# Sequence changes in a minibinder against a Leptospira DUF4352 domain-containing protein

Target, a Leptospira DUF4352 domain-containing protein: MKKLTFIFFCLLVGCSTLEERAAKAKVSGKNEFVSFKTLEIERTAGYAISGRGYYPKDNSIDVVNVELEIKNISTSPLEISLQPVIPIQGQEVHRIVRVYWGGNFFETLAHTTDSRYDIEAAYVKNETLDQGYTMFRVFSFIYPKGKLPNQLIFRVRKDGDPNFEEIPVMIEN

Starting minibinder, 81 residues: SMEKVVKLLKTEKAKARISSKIYASDKMARKDPALSPLYLELASLLRQILAAAEANDEKRTEEALERGAEVLAEIMKKRNQ

Here is the predicted structure of the unmutated complex.
Amino acid sequence: MKKLTFIFFCLLVGCSTLEERAAKAKVSGKNEFVSFKTLEIERTAGYAISGRGYYPKDNSIDVVNVELEIKNISTSPLEISLQPVIPIQGQEVHRIVRVYWGGNFFETLAHTTDSRYDIEAAYVKNETLDQGYTMFRVFSFIYPKGKLPNQLIFRVRKDGDPNFEEIPVMIEN
Amino acid sequence: SMEKVVKLLKTEKAKARISSKIYASDKMARKDPALSPLYLELASLLRQILAAAEANDEKRTEEALERGAEVLAEIMKKRNQ
Repeated sequence: MKKLTFIFFCLLVGCSTLEERAAKAKVSGKNEFVSFKTLEIERTAGYAISGRGYYPKDNSIDVVNVELEIKNISTSPLEISLQPVIPIQGQEVHRIVRVYWGGNFFETLAHTTDSRYDIEAAYVKNETLDQGYTMFRVFSFIYPKGKLPNQLIFRVRKDGDPNFEEIPVMIEN
Repeated sequence: SMEKVVKLLKTEKAKARISSKIYASDKMARKDPALSPLYLELASLLRQILAAAEANDEKRTEEALERGAEVLAEIMKKRNQ
């Protein structure tokens, strides 16, 4: 198989730990509108955006990458905030550094500005998910080494509704 | 080997991921008229990959993967211009 074709295949199925990625996913958060399943959690020393690598300058932190399946189980289009709340030691932190898996096709990027990380923040636009559809996204964020948050708190609303509802998505090994 | 590739493409996880990319490609075809034919072709090729893998047709699967890779590369090239 040609090198370009193999890369494309890996983008479709997720090539790092292919057999591990076949593990059965469990529902990690749900309400009447949306269902979240955690597919994979991976830790890395840094992350890449458009071929450029970003690495935390502080040795006490690294990058957590959480792959989620997000399914619209309601009867209407949903608006989903792609900047979940990430608790750190009882504090609310919005440090999403990357959102992708549309990424190599239609990547949505976010950065956060923090002098410890040599990163500049950008806002990640909310995304509309039509009725009955599923999206897959990897949420990458900085976090203390050896620790995981027990949840990510997403915000979801019906398209046109002024108010968001919070949905805790459990993070477990 | 194409046998392992076809087996992986038939898993529920792979099907769900590819279906999500079909949805994304169709959505982009509506949002980007200049590149719409390429996005539509990619969505069609992704459907062909699923169908060929389900039929255990290794040759058609490989051909659709090769063409899909070419189409995606062209999309990414044009988006960077």

The target site included a hydrophobic N-terminal helix (Leu4 to Val13), another helix bearing Phe105 and Phe106, and strands carrying both charged residues (Lys37, Glu40, Glu67) and aromatic ones (Tyr133, Phe136). All structures and binding effects here were computed and would need experimental confirmation.

Each trial changed the parent sequence, meaning the best binder up to that point. The starting binder could not be placed reliably on the target.

## 1. p.Tyr23Leu + p.Gly68Glu

The p.Tyr23Leu + p.Gly68Glu changes seemed to hurt predicted binding. The binder lost an aromatic ring and hydroxyl in helix 2 and gained a negative charge in helix 4. Neither design had a dependable binding geometry, so no contact explained the decline.

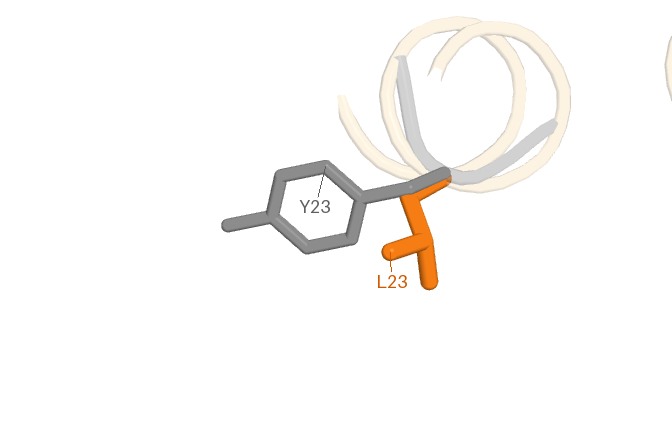
Binder change p.Tyr23Leu, with the old side chain gray and the new one orange; target residues, blue in other close-ups, were too distant to draw. Throughout, dashed lines are the polar contacts of just the one model drawn; the description keeps to bonds found in a majority of the models.

## 2. p.Leu9Arg + p.Leu65Ile

Our model estimated that p.Leu9Arg + p.Leu65Ile diminished binding. A charged side chain replaced a hydrophobic one in binder helix 1, and helix 4 received a β-branched residue, which generally suits helices less well than leucine. With the complex still uncertain, the cause remained open.

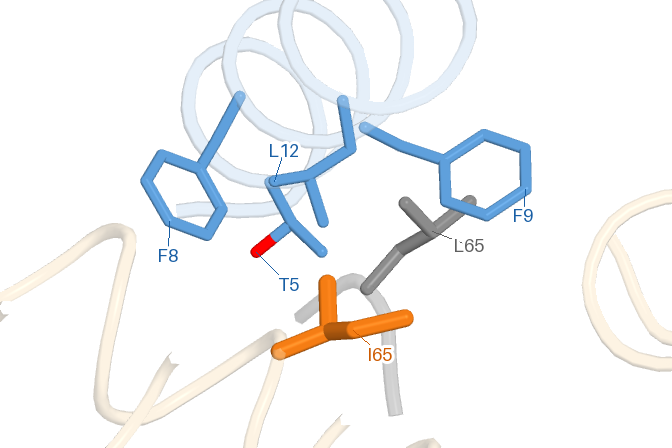
Binder change p.Leu65Ile beside target Thr5, Phe8, Phe9 and Leu12.

## 3. p.Leu65Trp + p.Gly68Phe

In the p.Leu65Trp + p.Gly68Phe variant, the binder's predicted hold on the target was weaker. Two large aromatic side chains on binder helix 4 did not produce a well-defined complex, despite the site's many hydrophobic residues. The starting design remained the parent sequence.

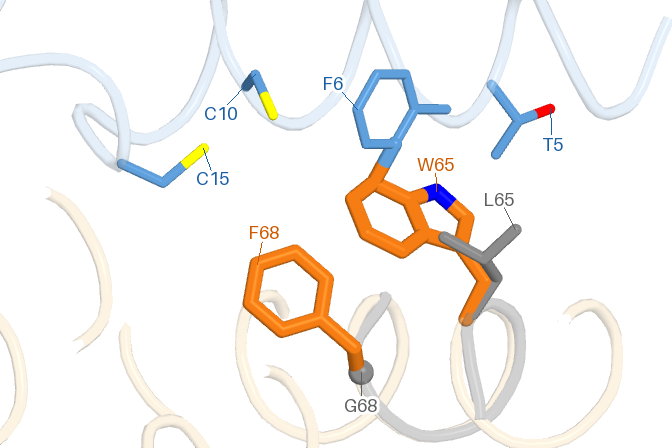
Binder changes p.Leu65Trp + p.Gly68Phe with target Thr5, Phe6, Cys10 and Cys15.

## 4. p.Leu8Met + p.Ile18Met

With p.Leu8Met + p.Ile18Met swapped in, the binder was predicted to bind much like the parent sequence. Both changes, in binder helices 1 and 2, kept hydrophobic character while adding flexibility. Placement stayed uncertain, and neither was kept.

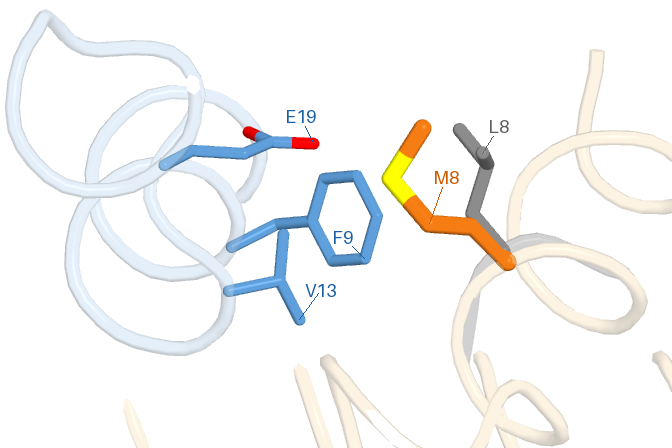
Binder change p.Leu8Met near target Phe9, Val13 and Glu19.

## 5. p.Val5Ile + p.Tyr23His

Compared with the parent sequence, p.Val5Ile + p.Tyr23His was predicted to roughly preserve affinity. Isoleucine added a carbon in binder helix 1, while histidine kept a ring capable of hydrogen bonding in helix 2. No trustworthy contacts emerged, and the pair was set aside.

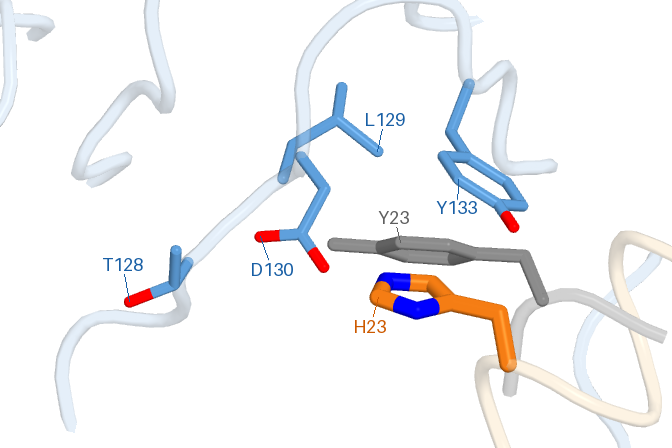
Binder change p.Tyr23His beside target Thr128, Leu129, Asp130 and Tyr133.

## 6. p.Ala16Lys + p.Tyr39Arg

Relative to the parent sequence, p.Ala16Lys + p.Tyr39Arg did not appreciably alter the modelled association. Extra positive charge on binder helices 2 and 3 left its position on the target unresolved, and the changes were dropped.

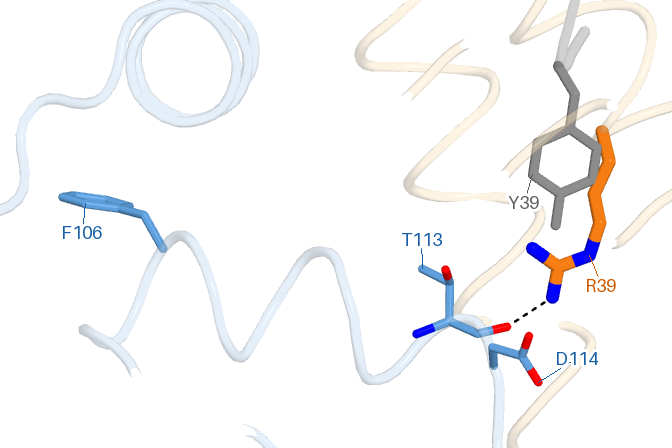
Binder change p.Tyr39Arg with target Phe106, Thr113 and Asp114.

## 7. p.Ala69Met + p.Arg79Leu

The p.Ala69Met + p.Arg79Leu changes seemed to do little to predicted binding. Binder helix 4 became more hydrophobic and lost a positive charge, but no reliable interface formed. The parent sequence stayed as it was.

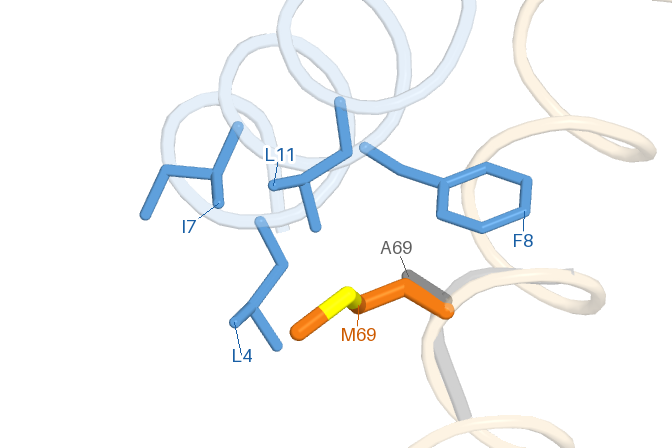
Binder change p.Ala69Met near target Leu4, Ile7, Phe8 and Leu11.

## 8. p.Ser25Phe + p.Met28Leu

Our model estimated that p.Ser25Phe + p.Met28Leu left binding about the same. An added aromatic ring and a less flexible aliphatic side chain on binder helix 2 did not settle the binding geometry, and neither was retained.

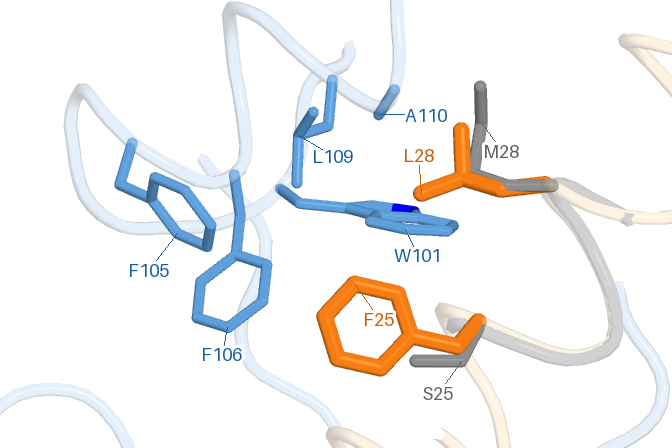
Binder changes p.Ser25Phe + p.Met28Leu with target Trp101, Phe105, Phe106 and Leu109.

## 9. p.Lys13Glu + p.Tyr39Phe

In the p.Lys13Glu + p.Tyr39Phe variant, the binder's computed hold on the target was essentially unchanged. The pair reversed a charge in binder helix 2 and removed a hydroxyl in helix 3. Contacts could not be assigned, and the starting design remained the parent sequence.

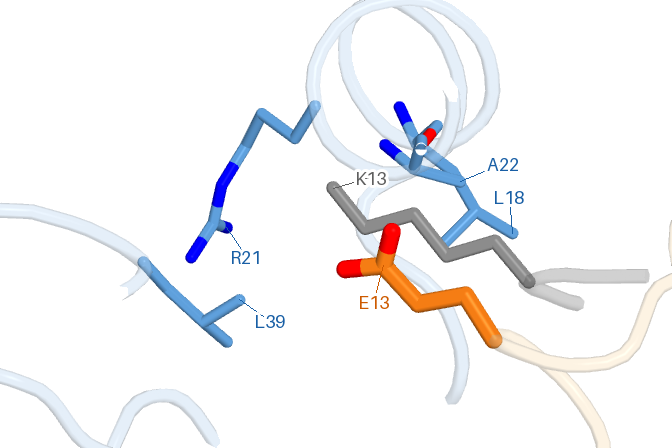
Binder change p.Lys13Glu beside target Leu18, Arg21, Ala22 and Leu39.

## 10. p.Val5Pro + p.Leu72Phe

With p.Val5Pro + p.Leu72Phe swapped in, the design ended up a stronger predicted binder and became the parent sequence. The complex was now well defined. Binder Pro5, near the start of helix 1, rested against target Met1 and Phe9. Binder Phe72, in helix 4, nestled among target Phe8, Leu11, Phe105 and Phe106.

The new ring plausibly helped by bridging two hydrophobic target helices, and proline is usually best tolerated in a helix's first turn. Because the changes arrived together, neither could be credited alone.

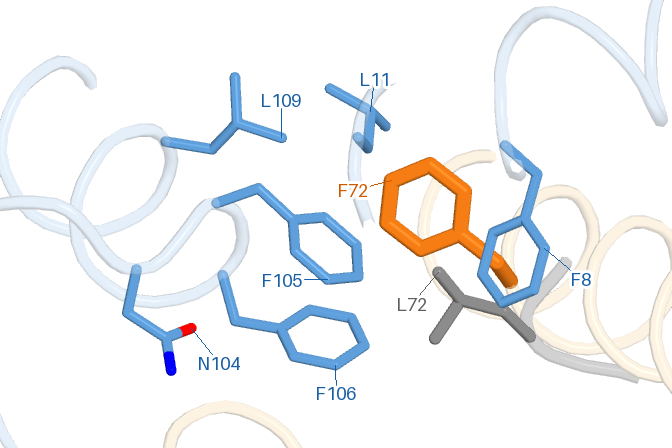
Binder change p.Leu72Phe among target Phe8, Leu11, Phe105 and Phe106.

## 11. p.Lys13Tyr + p.Lys21Ile

Compared with the parent sequence, p.Lys13Tyr + p.Lys21Ile was predicted to leave affinity about level and was not kept. In binder helix 2, Tyr13 gave up the lysine's hydrogen bond to the target Gly14 backbone, stayed against target Glu19 and reached Leu18 and Phe136. Binder Ile21 kept contact with target Leu12 and Phe105 and added Phe106, while binder Arg17 lost its packing against target Leu12. The gains and losses may have cancelled.

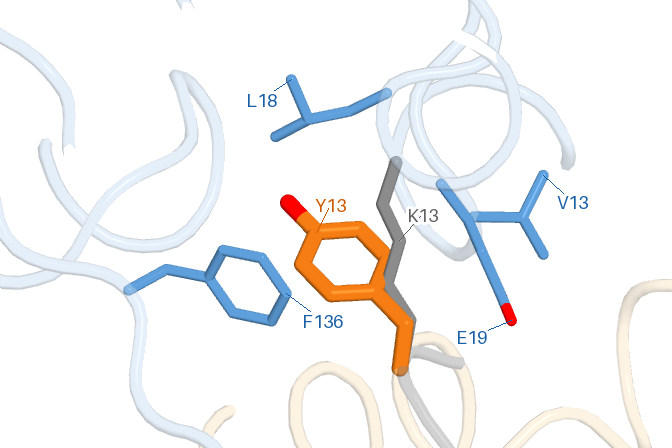
Binder change p.Lys13Tyr with target Val13, Leu18, Glu19 and Phe136.

## 12. p.Tyr23Ser + p.Gly68Met

Relative to the parent sequence, p.Tyr23Ser + p.Gly68Met greatly weakened the modelled association. Binder Tyr23 had hydrogen-bonded to the target Thr128 backbone and leaned on target Tyr133, while binder Gly68 had only grazed target Phe8. The variant could no longer be placed reliably and was discarded.

Serine was probably too short to replace the tyrosine, and methionine may have crowded the target helix. Every pair that replaced binder Gly68 fared worse, although none isolated that position.

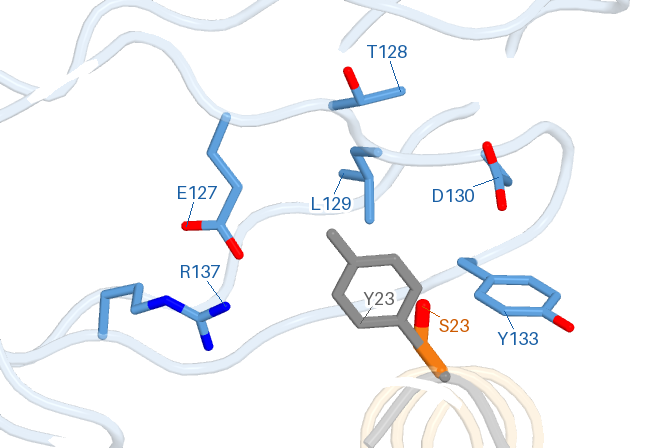
Binder change p.Tyr23Ser near target Thr128, Leu129, Asp130 and Tyr133.

## 13. p.Ile18Thr + p.Lys21Tyr

The p.Ile18Thr + p.Lys21Tyr changes seemed to help predicted binding greatly, and both joined Pro5 and Phe72 in the parent sequence. In helix 2, binder Lys21 had lain against target Leu12 and Phe105. Tyr21 instead packed against target Leu11 and Leu12 and hydrogen-bonded to the Leu11 backbone. Binder Thr18 only brushed target Leu12, where isoleucine had made fuller contact.

Elsewhere, binder Met2 gained contact with target Phe6 and Phe9, and binder Leu9 with target Leu12. Binder Pro5 left target Met1, and binder Arg17 lost its hydrogen bond to the target Leu12 backbone. Tyrosine may have suited this spot by offering a ring to the leucines and a hydroxyl to the backbone, which Ile21 could not do. The smaller Thr18 may also have made room.

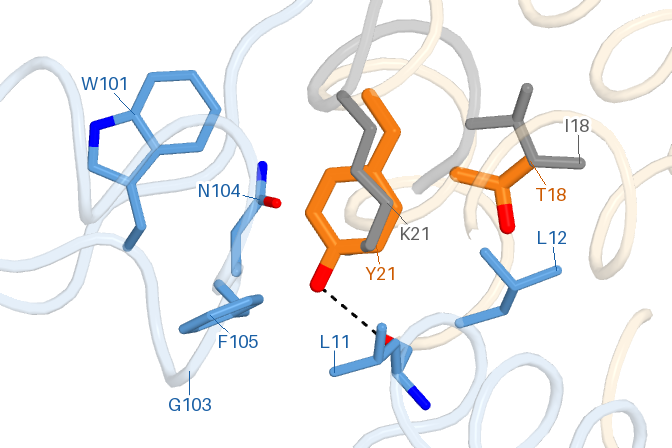
Binder changes p.Ile18Thr + p.Lys21Tyr with target Leu11, Leu12, Trp101 and Phe105.

## 14. p.Ser19Leu + p.Arg47Met

Our model estimated that p.Ser19Leu + p.Arg47Met sharply diminished binding, and the pair was dropped. Binder Ser19 in helix 2 had sat against target Thr134, and binder Arg47 in helix 3 had lightly touched target Tyr133. Neither replacement kept a consistent contact.

The binder shifted, separating its Met2 from target Phe9 and its Glu12 from both target Lys37, a salt-bridge partner, and the like-charged target Glu69. Leucine may have been too bulky for the close approach to the target strand.

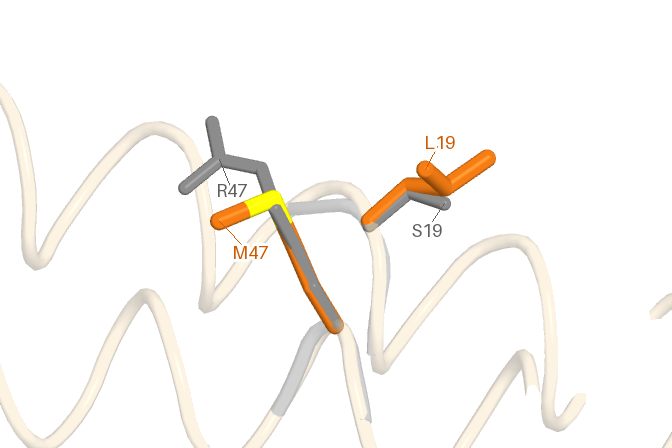
Binder changes p.Ser19Leu + p.Arg47Met, with no target residue near enough to draw.

## 15. p.Leu9Met + p.Glu12Ile

In the p.Leu9Met + p.Glu12Ile variant, the binder's predicted hold was far weaker, and the parent sequence stood. Binder Met9 kept the leucine's contacts with target Phe9 and Leu12 but lost Val13. In helix 2, binder Glu12 had touched target Ala25 and formed a salt bridge with target Lys37, whereas Ile12 found no stable partner.

The binder moved, and its Arg17 paired with target Glu19. However, its Lys13 lost salt bridges to target Glu40 and Glu67, and its Met2 left target Phe9. These losses apparently outweighed any relief of repulsion from target Glu69.

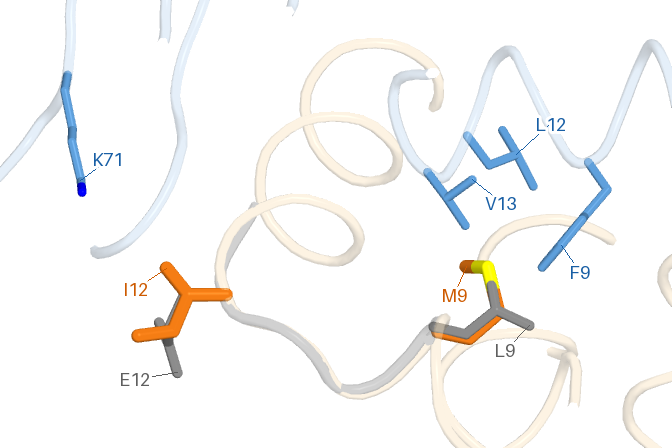
Binder changes p.Leu9Met + p.Glu12Ile with target Phe9, Leu12, Val13 and Lys71.

## 16. p.Leu46Tyr + p.Ala69Glu

With p.Leu46Tyr + p.Ala69Glu swapped in, the design ended up a much weaker predicted binder and was discarded. Binder Leu46 in helix 3 had packed against target Phe8 and Leu12, and binder Ala69 in helix 4 against target Leu4, Thr5 and Phe8. The variant had no dependable placement. A larger, polar ring and a carboxylate probably fitted poorly against this largely hydrophobic face, though their effects were not separated.

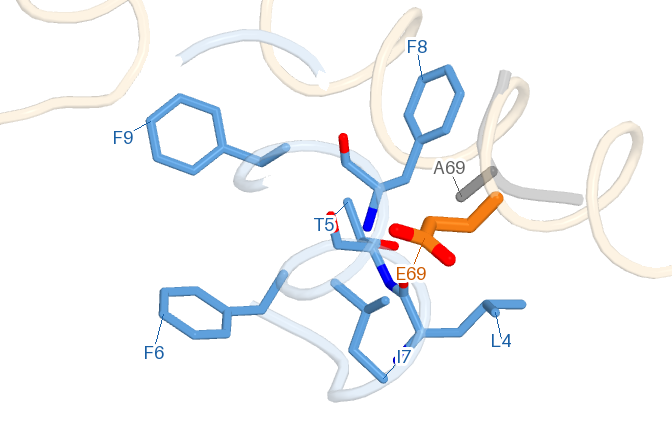
Binder change p.Ala69Glu beside target residues Leu4 through Phe9.

## 17. p.Pro5Trp + p.Thr18Val

Compared with the parent sequence, p.Pro5Trp + p.Thr18Val was predicted to reduce affinity severely and was not retained. Binder Trp5 reached target Met1 and Phe6 as well as Phe9, the proline's partner. Binder Val18 packed more fully against target Leu12, and binder Glu66 gained contact with target Thr5.

Yet the binder shifted, its Met2 lost target Phe6 and Phe9, and its Glu12 lost the salt bridge to target Lys37. Tryptophan may have displaced binder Met2, gaining local contact at the expense of the overall fit.

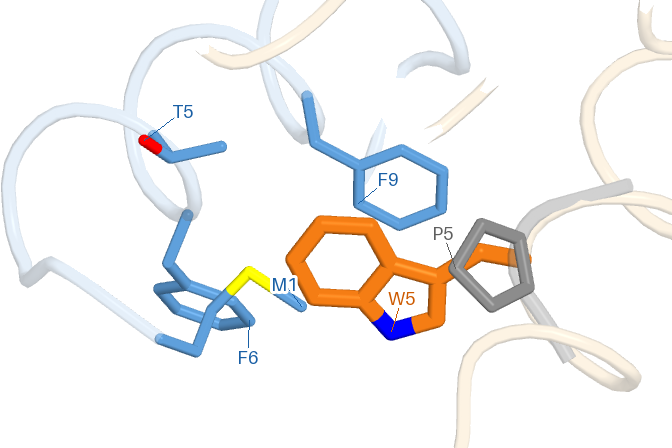
Binder change p.Pro5Trp with target Met1, Thr5, Phe6 and Phe9.

## 18. p.Lys13Tyr + p.Leu46Phe

Relative to the parent sequence, p.Lys13Tyr + p.Leu46Phe greatly weakened the computed association and was dropped. Binder Tyr13 exchanged salt bridges with target Glu40 and Glu67 for packing against target Leu18, Glu19 and Ala22. Binder Phe46 kept the leucine's partners, target Phe8 and Leu12. Binder Ala16 moved from target Glu69 to Thr134 and Phe136, binder Arg47 hydrogen-bonded to target Tyr133, and binder Glu12 parted from target Lys37 and Glu69.

The p.Lys13Tyr change had been tolerated in trial 11, with a different partner change and before the lysine had those salt bridges. Their loss could explain the difference, as could added bulk at binder position 46.

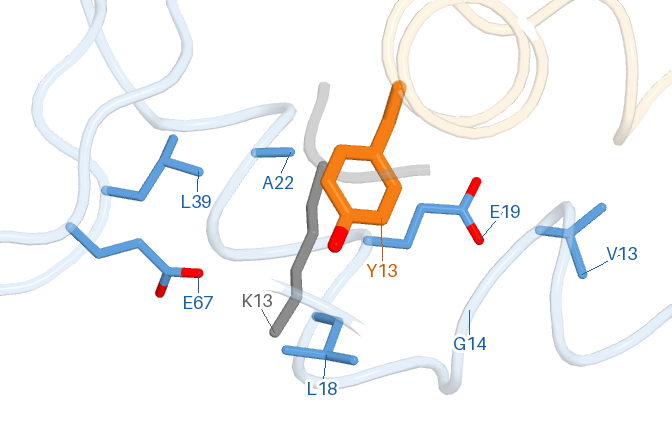
Binder change p.Lys13Tyr near target Leu18, Glu19, Ala22 and Glu67.

## Final design and what the predictions favored

The best design came from trial 13. It carried p.Val5Pro + p.Ile18Thr + p.Lys21Tyr + p.Leu72Phe and was predicted to bind far better than the start, through a confidently modelled interface.

Final sequence: SMEKPVKLLKTEKAKARTSSYIYASDKMARKDPALSPLYLELASLLRQILAAAEANDEKRTEEALERGAEVFAEIMKKRNQ

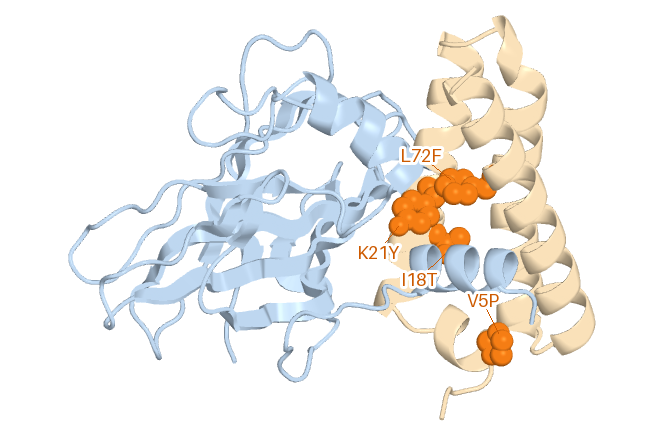
The whole final complex, with the target pale blue, the binder pale orange and side chains differing from the start as orange spheres.

The predictions favored a closely fitted hydrophobic surface around the target's N-terminal helix, formed by binder Met2, Pro5, Leu9, Leu46, Leu65 and Ala69. They also favored two well-placed binder aromatics: Phe72, bridging that helix to target Phe105 and Phe106, and Tyr21, bonding to the target Leu11 backbone alongside a small binder Thr18.

Along the target's strands and loops, they favored polar partners. Binder Glu12 paired with target Lys37, and binder Lys13 with target Glu40 and Glu67. A small binder Ser19 fitted against target Thr134, and binder Tyr23 hydrogen-bonded to the backbone of target Thr128 and Asp130.

Since all changes came in pairs, single-position preferences remained inferences. With that limit, the predictions argued against extra bulk at binder positions 5, 19, 46 and 68, against charge at binder positions 9 and 69, and against trading established salt bridges for more hydrophobic contact.